# Designing a minibinder for a bacterial four helix bundle protein

Target, a bacterial four helix bundle protein: MGKIKSYEDLFVFQKADDLAVRIYEVTTAFPKHELYGLVSQMRRAAVSVPSNIVEGFTSHTRKEYVHFLRIAWGSLAELEYQIKFSKRIGYLKEKKVIDELVERTTEIGKMLNGLISKLKTSN

Starting binder: RSRIEELARALVREARENGGSKEAFEQAASEINRLLEESDDDELIERILIDMAAFVSFLAEEASR

Predicted starting complex, target first:
């Protein structure tokens, strides 16, 4: 298939995409008055991670690729904060779910760091 | 999906299934890097292999103390 489909083979994309779906699932249980507040913010950050990976993957230069991966990193950091904030205000209650989400963000962050590092050292 | 991509995927899968040791993941990373050096495929294939190598290196670090 074409260039666009090839990003689906990236491990970092697959994990980021799965996390975004999981955030949509988890936030359905948040208070209804948060639909256009915290829920909207979290879902936007969650989708931004794989979206920027795709944008970078299809870019023409390695430098552009790294740029978009760093944007994805920033969105992931925002999402990680929002997960912890959701715990603090009581919207995320189950320890198992919280630990899952934190572990997933940590894993993706380490994968993004590793990927960026390899792209920069391959001069 | 290219043949080089499929070989790299098999290396990752085998390292995970056959013990998941630091040494197994490092060996898989070495072979993926060899595939990168041998490949004259387009830039997108190289990016996929780099992703796989980075992922395997992450798994090696997770497996080590």
């Amino acid at each position: 298939m074409g260039k666009i489909k090839s990003y689906e083979d990236l491990f970092v994309f697959q994990k980021a995409d799965d996390l975004a779906v999981r955030i949509y699932e988890v936030t359905t249980a948040f208070p209804k008055h948060e639909l256009y507040g915290l829920v909207s913010q979290m879902r936007r950050a969650a989708v931004s991670v794989p979206s920027n990976i795709v944008e970078g993957f299809t870019s023409h230069t390695r430098k552009e690729y790294v740029h978009f991966l760093r944007i994805a990193w920033g969105s992931l950091a925002e999402l990680e904060y929002q997960i912890k904030f959701s715990k603090r205000i009581g919207y995320l209650k189950e320890k198992k779910v919280i630990d899952e989400l934190v572990e997933r963000t940590t894993e993706i962050g380490k994968m993004l760091n590793g990927l960026i590092s390899k792209l920069k050292t391959s001069n | 999906r290219s043949r080089i991509e499929e070989l790299a995927r098999a290396l990752v899968r085998e390292a995970r299934e056959n013990g998941g040791s630091k040494e197994a993941f490092e060996q898989a990373a070495s072979e993926i890097n060899r595939l990168l050096e041998e490949s004259d495929d387009d830039e997108l294939i190289e990016r996929i292999l780099i992703d796989m190598a980075a992922f395997v290196s992450f798994l090696a670090e997770e497996a080590s103390r």

Everything said here about binding, structures and outcomes alike, comes from computed predictions rather than measurements.

## The third helix and its surroundings

The first design makes the replacement F58Y in the binder's third helix, where Phe58 rests against target Glu107 and Lys110. Predicted affinity increases greatly, and this becomes the working design. Tyr58 keeps the same partners, and binder Ala54 now touches target Leu115. A ring with a polar hydroxyl may suit these charged neighbours, although no new hydrogen bond appears to explain the gain.

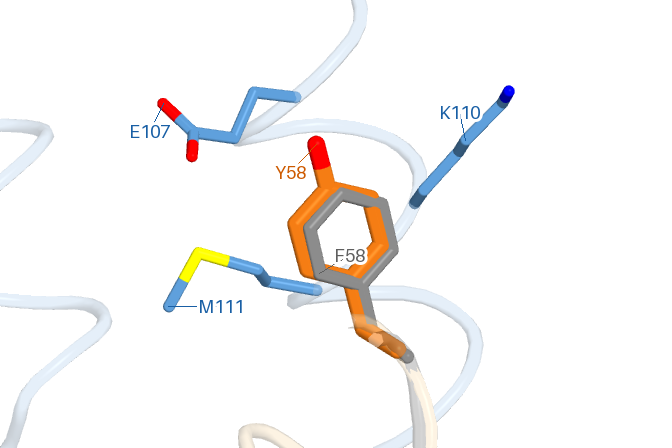
F58Y beside target Glu107, Lys110 and Met111, with the old side chain gray, the new one orange and target residues blue. In every panel, a dashed line is a polar contact in that particular model; the text counts only contacts that most of the models share.

Next come E5K, I50Y and E62D. Binder Glu5 sits near the like-charged target Asp9, Ile50 lies against target Lys118 and Leu119, and Glu62 forms a salt bridge with target Lys110. The modelled interaction gets much weaker, and the binder has no reliable placement. Tyrosine may be too bulky, or aspartate too short, but the effects cannot be separated.

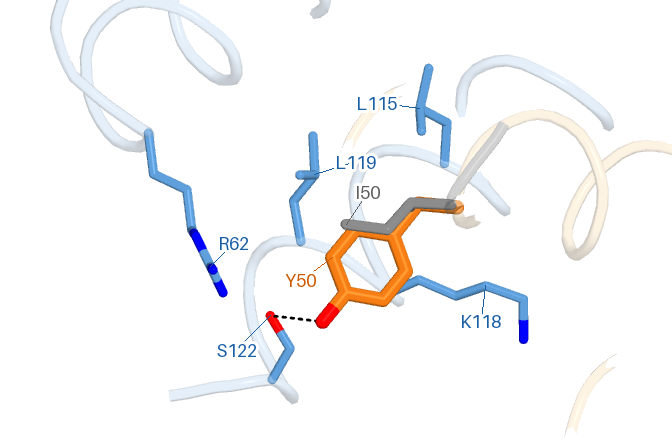
I50Y with target Arg62, Leu115, Lys118, Leu119 and Ser122.

R47Q is paired with I50A. Binder Arg47 hydrogen-bonds to the backbone of target Phe57 and Ser59 and leans on Phe57 and Tyr65, while Ile50 meets target Lys118 and Leu119. The pair is expected to hurt badly. No dependable complex emerges, perhaps because shortening both side chains removes polar anchoring and nonpolar surface at once.

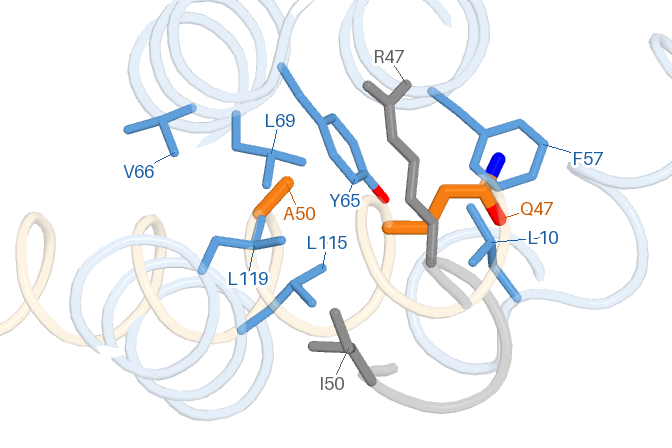
R47Q and I50A, laid onto the earlier design's pose, near target Phe57, Tyr65, Leu115 and Leu119.

Another design combines R47L, I48K and F55W. Binder Arg47 holds the target backbone at Phe57 and Ser59, Ile48 touches target Asp9 and Phe57, and Phe55 nestles among target Phe11, Lys15 and Met111. Predicted affinity decreases. Leu47 still meets target Phe57 and Tyr65, but its side chain cannot hydrogen-bond. Lys48 leaves Phe57, bonding to target Ser6 and Asp9, and Trp55 keeps the old partners while adding a hydrogen bond to target Glu107. These new polar links may not repay the lost backbone bonds.

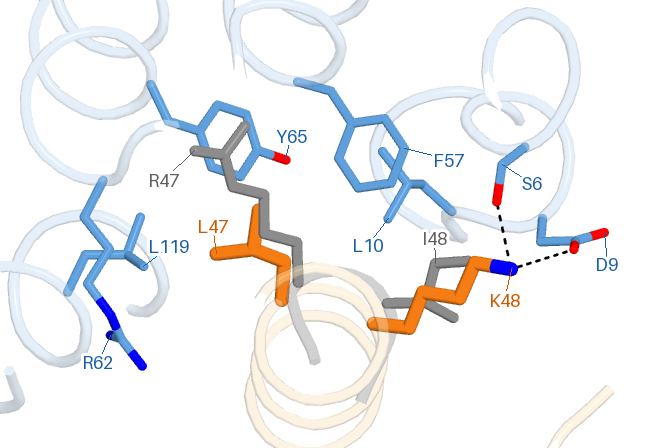
R47L and I48K among target Ser6, Asp9, Phe57 and Tyr65.

## The amino terminus and the length of the third helix

R1M replaces the binder's first residue, an arginine that forms a salt bridge with target Asp9. The modelled interaction gets weaker. Met1 only grazes target Lys5, and losing the charge pair is a plausible cause.

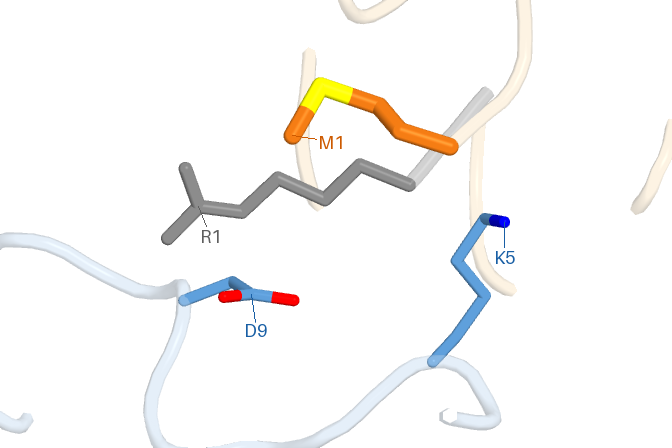
R1M near target Lys5 and Asp9.

E43R, I50L and F55E arrive together. Binder Glu43 brushes target His60, Ile50 contacts target Lys118 and Leu119, and Phe55 sits against target Phe11, Lys15 and Met111. This combination is expected to hurt. Arg43 rests on target His60 and bonds to the backbone of Ser59, while Leu50 retains the old partners. Glu55 pairs with target Lys15, but gives up Met111 and approaches the like-charged Glu107. An acid in this partly nonpolar site is a likely liability, though it is not tested alone.

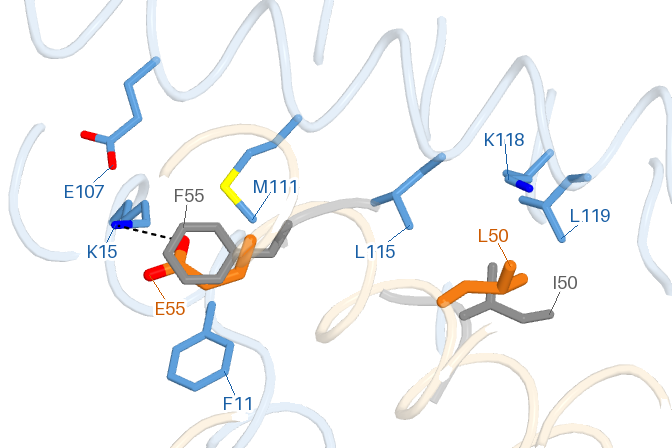
F55E and I50L with target Phe11, Lys15, Glu107, Met111, Lys118 and Leu119.

The following design carries R1V and I50Y, altering binder Arg1, the partner of target Asp9, and binder Ile50, beside target Lys118 and Leu119. Predicted affinity decreases sharply. Val1 finds no lasting contact. Tyr50 keeps target Leu119, reaches Ser122 and hydrogen-bonds to Arg62, but leaves Lys118. Both designs with Tyr50 fare poorly, suggesting a poor fit for the ring, although each contains other replacements.

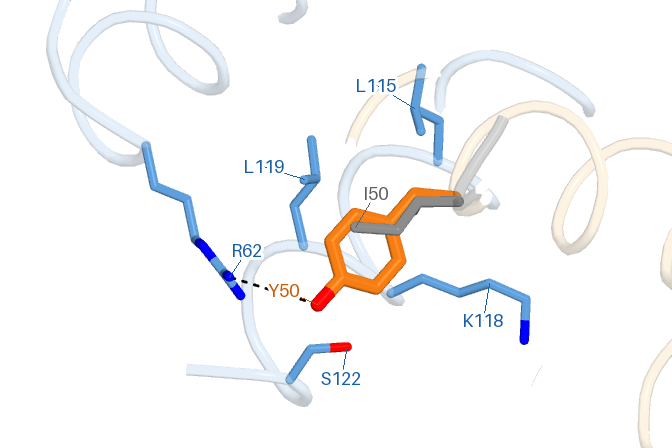
I50Y amid target Arg62, Leu115, Lys118, Leu119 and Ser122.

R47K and E62D each preserve charge. Binder Arg47 bonds to the backbone of target Phe57 and Ser59, and binder Glu62 pairs with target Lys110. The modelled interaction becomes far weaker, with no trustworthy binding position. Charge alone seems insufficient: lysine lacks arginine's broad, flat group of hydrogen-bond donors, and aspartate has less reach than glutamate. Either could matter.

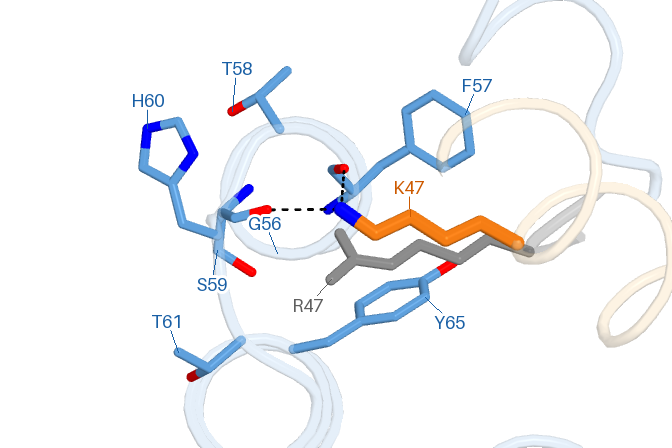
R47K beside the target stretch from Gly56 to Thr61, and Tyr65.

On its own, F55M replaces the binder ring that lies among target Phe11, Lys15 and Met111. It is expected to hurt greatly, and the binder's placement becomes uncertain. Being nonpolar is apparently not enough here, and phenylalanine's particular shape may matter. That reading is tentative, since the design containing the less similar Glu55 still has a defined interface.

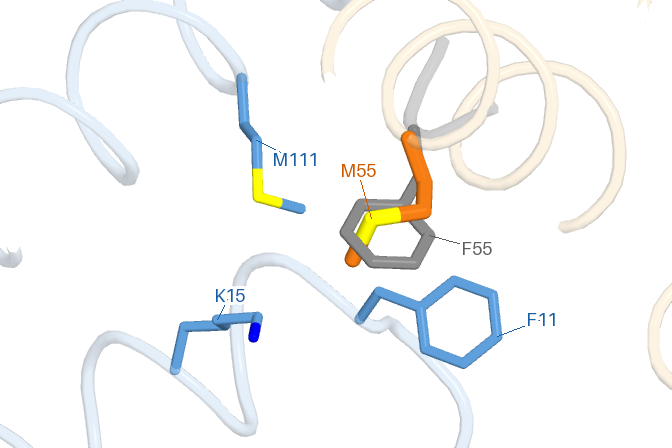
F55M with target Phe11, Lys15 and Met111.

## Around target Lys118 and Ser59

I50M and A54V lie a helical turn apart. Binder Ile50 touches target Lys118 and Leu119, and Ala54 touches target Leu115 and Lys118. Predicted affinity increases, and both replacements enter the working design. Met50 keeps the same partners, while Val54 extends its contacts to target Met111 and Gly114. Binder Asn33 also gains a hydrogen bond to target Lys118. Valine plausibly fills the room left by the target's glycine, and flexible methionine may adjust alongside it, but the credit belongs to the pair.

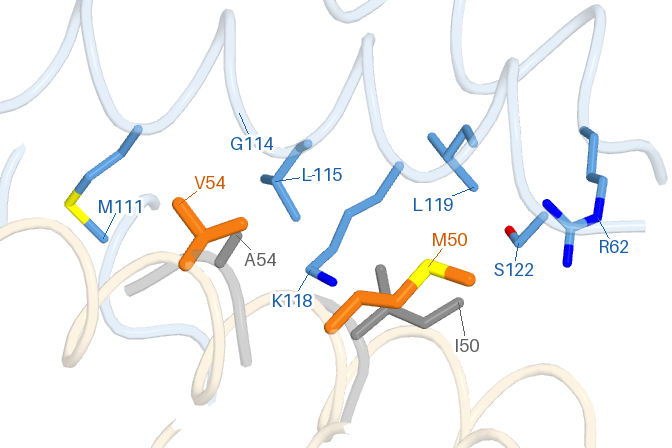
I50M and A54V facing target Met111, Gly114, Leu115, Lys118 and Leu119.

R9L, E43Q and A53E follow. Binder Arg9 has a salt bridge with target Asp9, Glu43 skims target His60, Thr61 and Arg62, and Ala53 only just reaches target Lys118. The modelled interaction gets stronger, so all three join the working design. Gln43 hydrogen-bonds to the backbone of target Ser59, and Glu53 lies along target Lys118, forming a salt bridge. Leu9 gives up Asp9 and makes only faint contact with target Phe11. The new polar links may outweigh that loss, though no replacement is isolated.

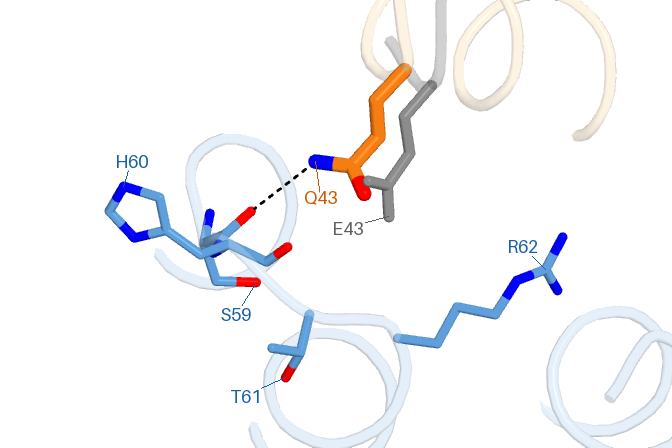
E43Q next to target Ser59, His60, Thr61 and Arg62.

## Around target Asp9, Phe11 and Phe57

The next design contains R16K, E26R and M52L. Binder Arg16 and Glu26 have no persistent contact with the target, whereas Met52 rests on target Phe11. Predicted affinity decreases steeply. Leu52 still touches Phe11, and Lys16 and Arg26 stay unengaged, but binder Arg1 and Glu5 lose contact with target Asp9. Branched leucine might shift how the binder sits, although the local contacts do not explain so large a drop.

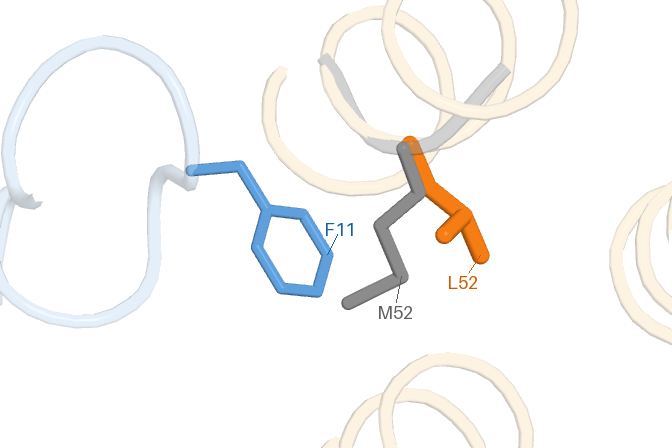
M52L beside target Phe11.

R1M is now tried on the current working design, where binder Arg1 still pairs with target Asp9. It is expected to hurt substantially. Met1 has no stable partner, and binder Glu5 no longer rests against Asp9, which suggests a looser hold at this end.

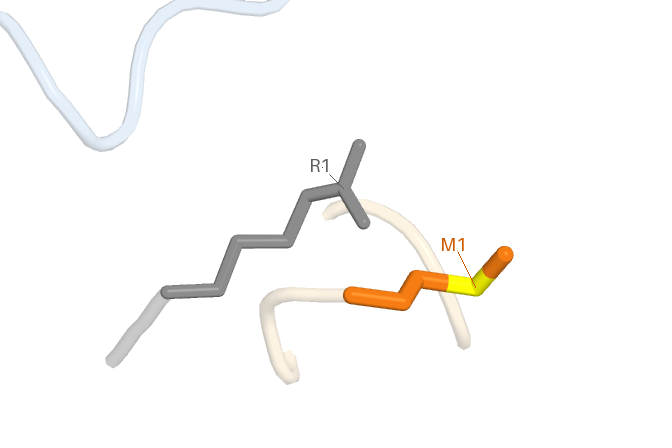
R1M, with the old binder laid onto the new pose and no target residue close enough to be drawn.

R1M then appears with R16K, changing both the binder arginine paired with target Asp9 and one with no regular target contact. Predicted affinity stays about the same. Neither Met1 nor Lys16 engages the target consistently. The contacts do not explain why this differs from R1M alone, so the Arg1 salt bridge cannot be considered indispensable.

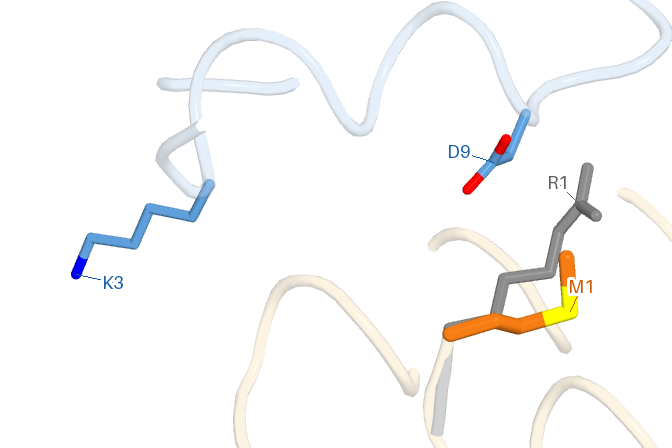
R1M with target Lys3 and Asp9.

A further design joins R1M, E5Q and K22L. Binder Arg1 and Glu5 both meet target Asp9, the latter despite sharing its charge, while Lys22 has no lasting partner. The modelled interaction gets much weaker. None of the new side chains holds a contact, binder Val12 leaves target Phe11, and binder Asn33 loses its bond to target Lys118. Any relief of charge repulsion may be outweighed by the first helix disengaging.

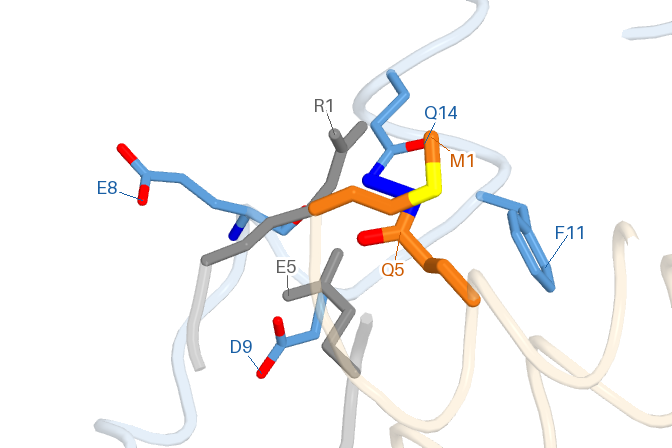
E5Q and R1M, with the old binder laid onto the new pose, near target Glu8, Asp9, Phe11 and Gln14.

R1M is also combined with L44T. Binder Arg1 pairs with target Asp9, and Leu44 lies against target Phe57. Together they are expected to hurt severely. Thr44 touches target Phe57 and Lys5, Met1 is unengaged, and binder Glu5 and Val12 lose their target contacts. Smaller, more polar threonine may cover the ring less well, but R1M alone can produce a large drop too.

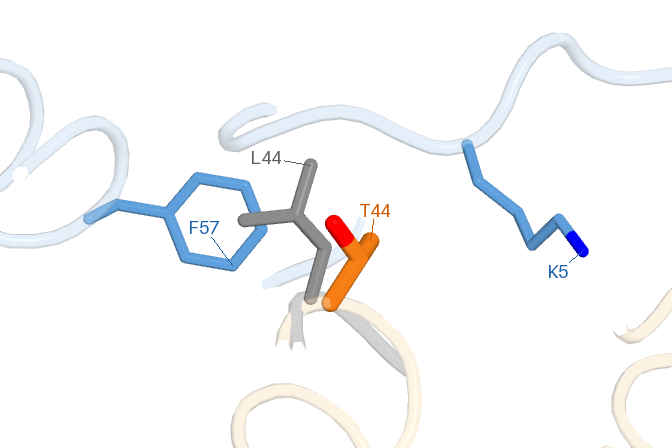
L44T with target Lys5 and Phe57.

M52L is paired with V56A. Binder Met52 contacts target Phe11, while Val56 has no consistent target partner. Predicted affinity decreases markedly. Leu52 keeps Phe11 and Ala56 remains unengaged, yet binder Glu5 and Val12 again lose touch with the target. The replacements may disturb how the binder's helices fit together. Leu52 is common to two poor outcomes, but is never tested alone.

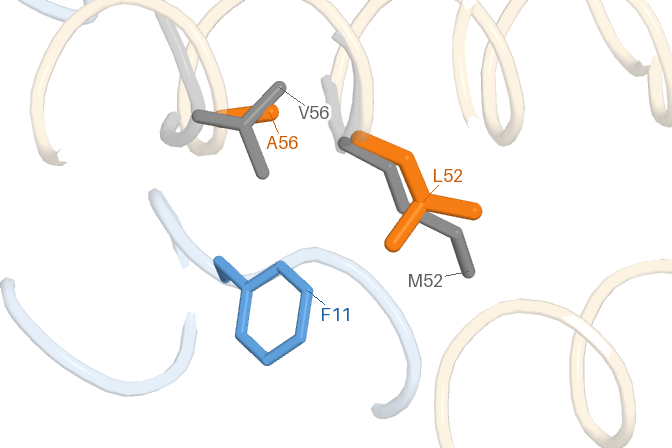
M52L and V56A, shown with target Phe11.

## What the target wants from a binder

The best design overall carries R9L, E43Q, I50M, A53E, A54V and F58Y. Its interface is modelled with confidence, and its predicted affinity is far higher than that of the starting binder.

Final binder: RSRIEELALALVREARENGGSKEAFEQAASEINRLLEESDDDQLIERILMDMEVFVSYLAEEASR

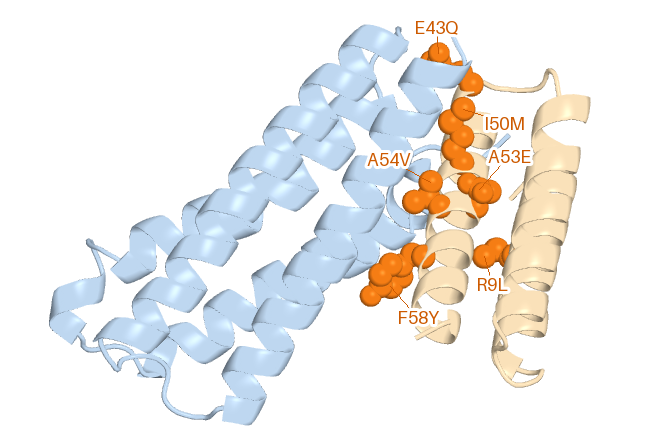
The whole final complex, with the target pale blue, the binder pale orange and side chains that differ from the start as orange spheres.

The predictions favor an interface carried by the binder's third helix. The clearest preferences, each tested singly, are phenylalanine over methionine at position 55, against target Phe11, Lys15 and Met111, and tyrosine over phenylalanine at 58, against target Glu107 and Lys110. Nearby, they favor moderately sized nonpolar side chains: Met50 together with Val54, covering the target surface from Met111 to Leu119. Leu44 and Ile48 cover target Phe57, and Met52 meets target Phe11.

The favored polar residues reach the target's backbone. Binder Arg47 bonds to target Gly56, Phe57, Ser59 and Thr61, and every design replacing it has lower predicted affinity, though always alongside other changes. Binder Gln43 adds a bond to target Ser59. Binder Asp51, never varied, bonds to the backbone of target Phe11 and Val12. Among charge pairs, the predictions favor binder Glu53 beside target Lys118 and, less consistently, binder Arg1 beside target Asp9.

On the weaker evidence of combined replacements, the predictions disfavor tyrosine or alanine at binder position 50, leucine at 52, glutamate at 55 and aspartate at 62. New hydrogen bonds or salt bridges do not by themselves ensure a stronger modelled interaction. The favored designs add them while keeping the Arg47 backbone bonds and the nonpolar contacts along the third helix.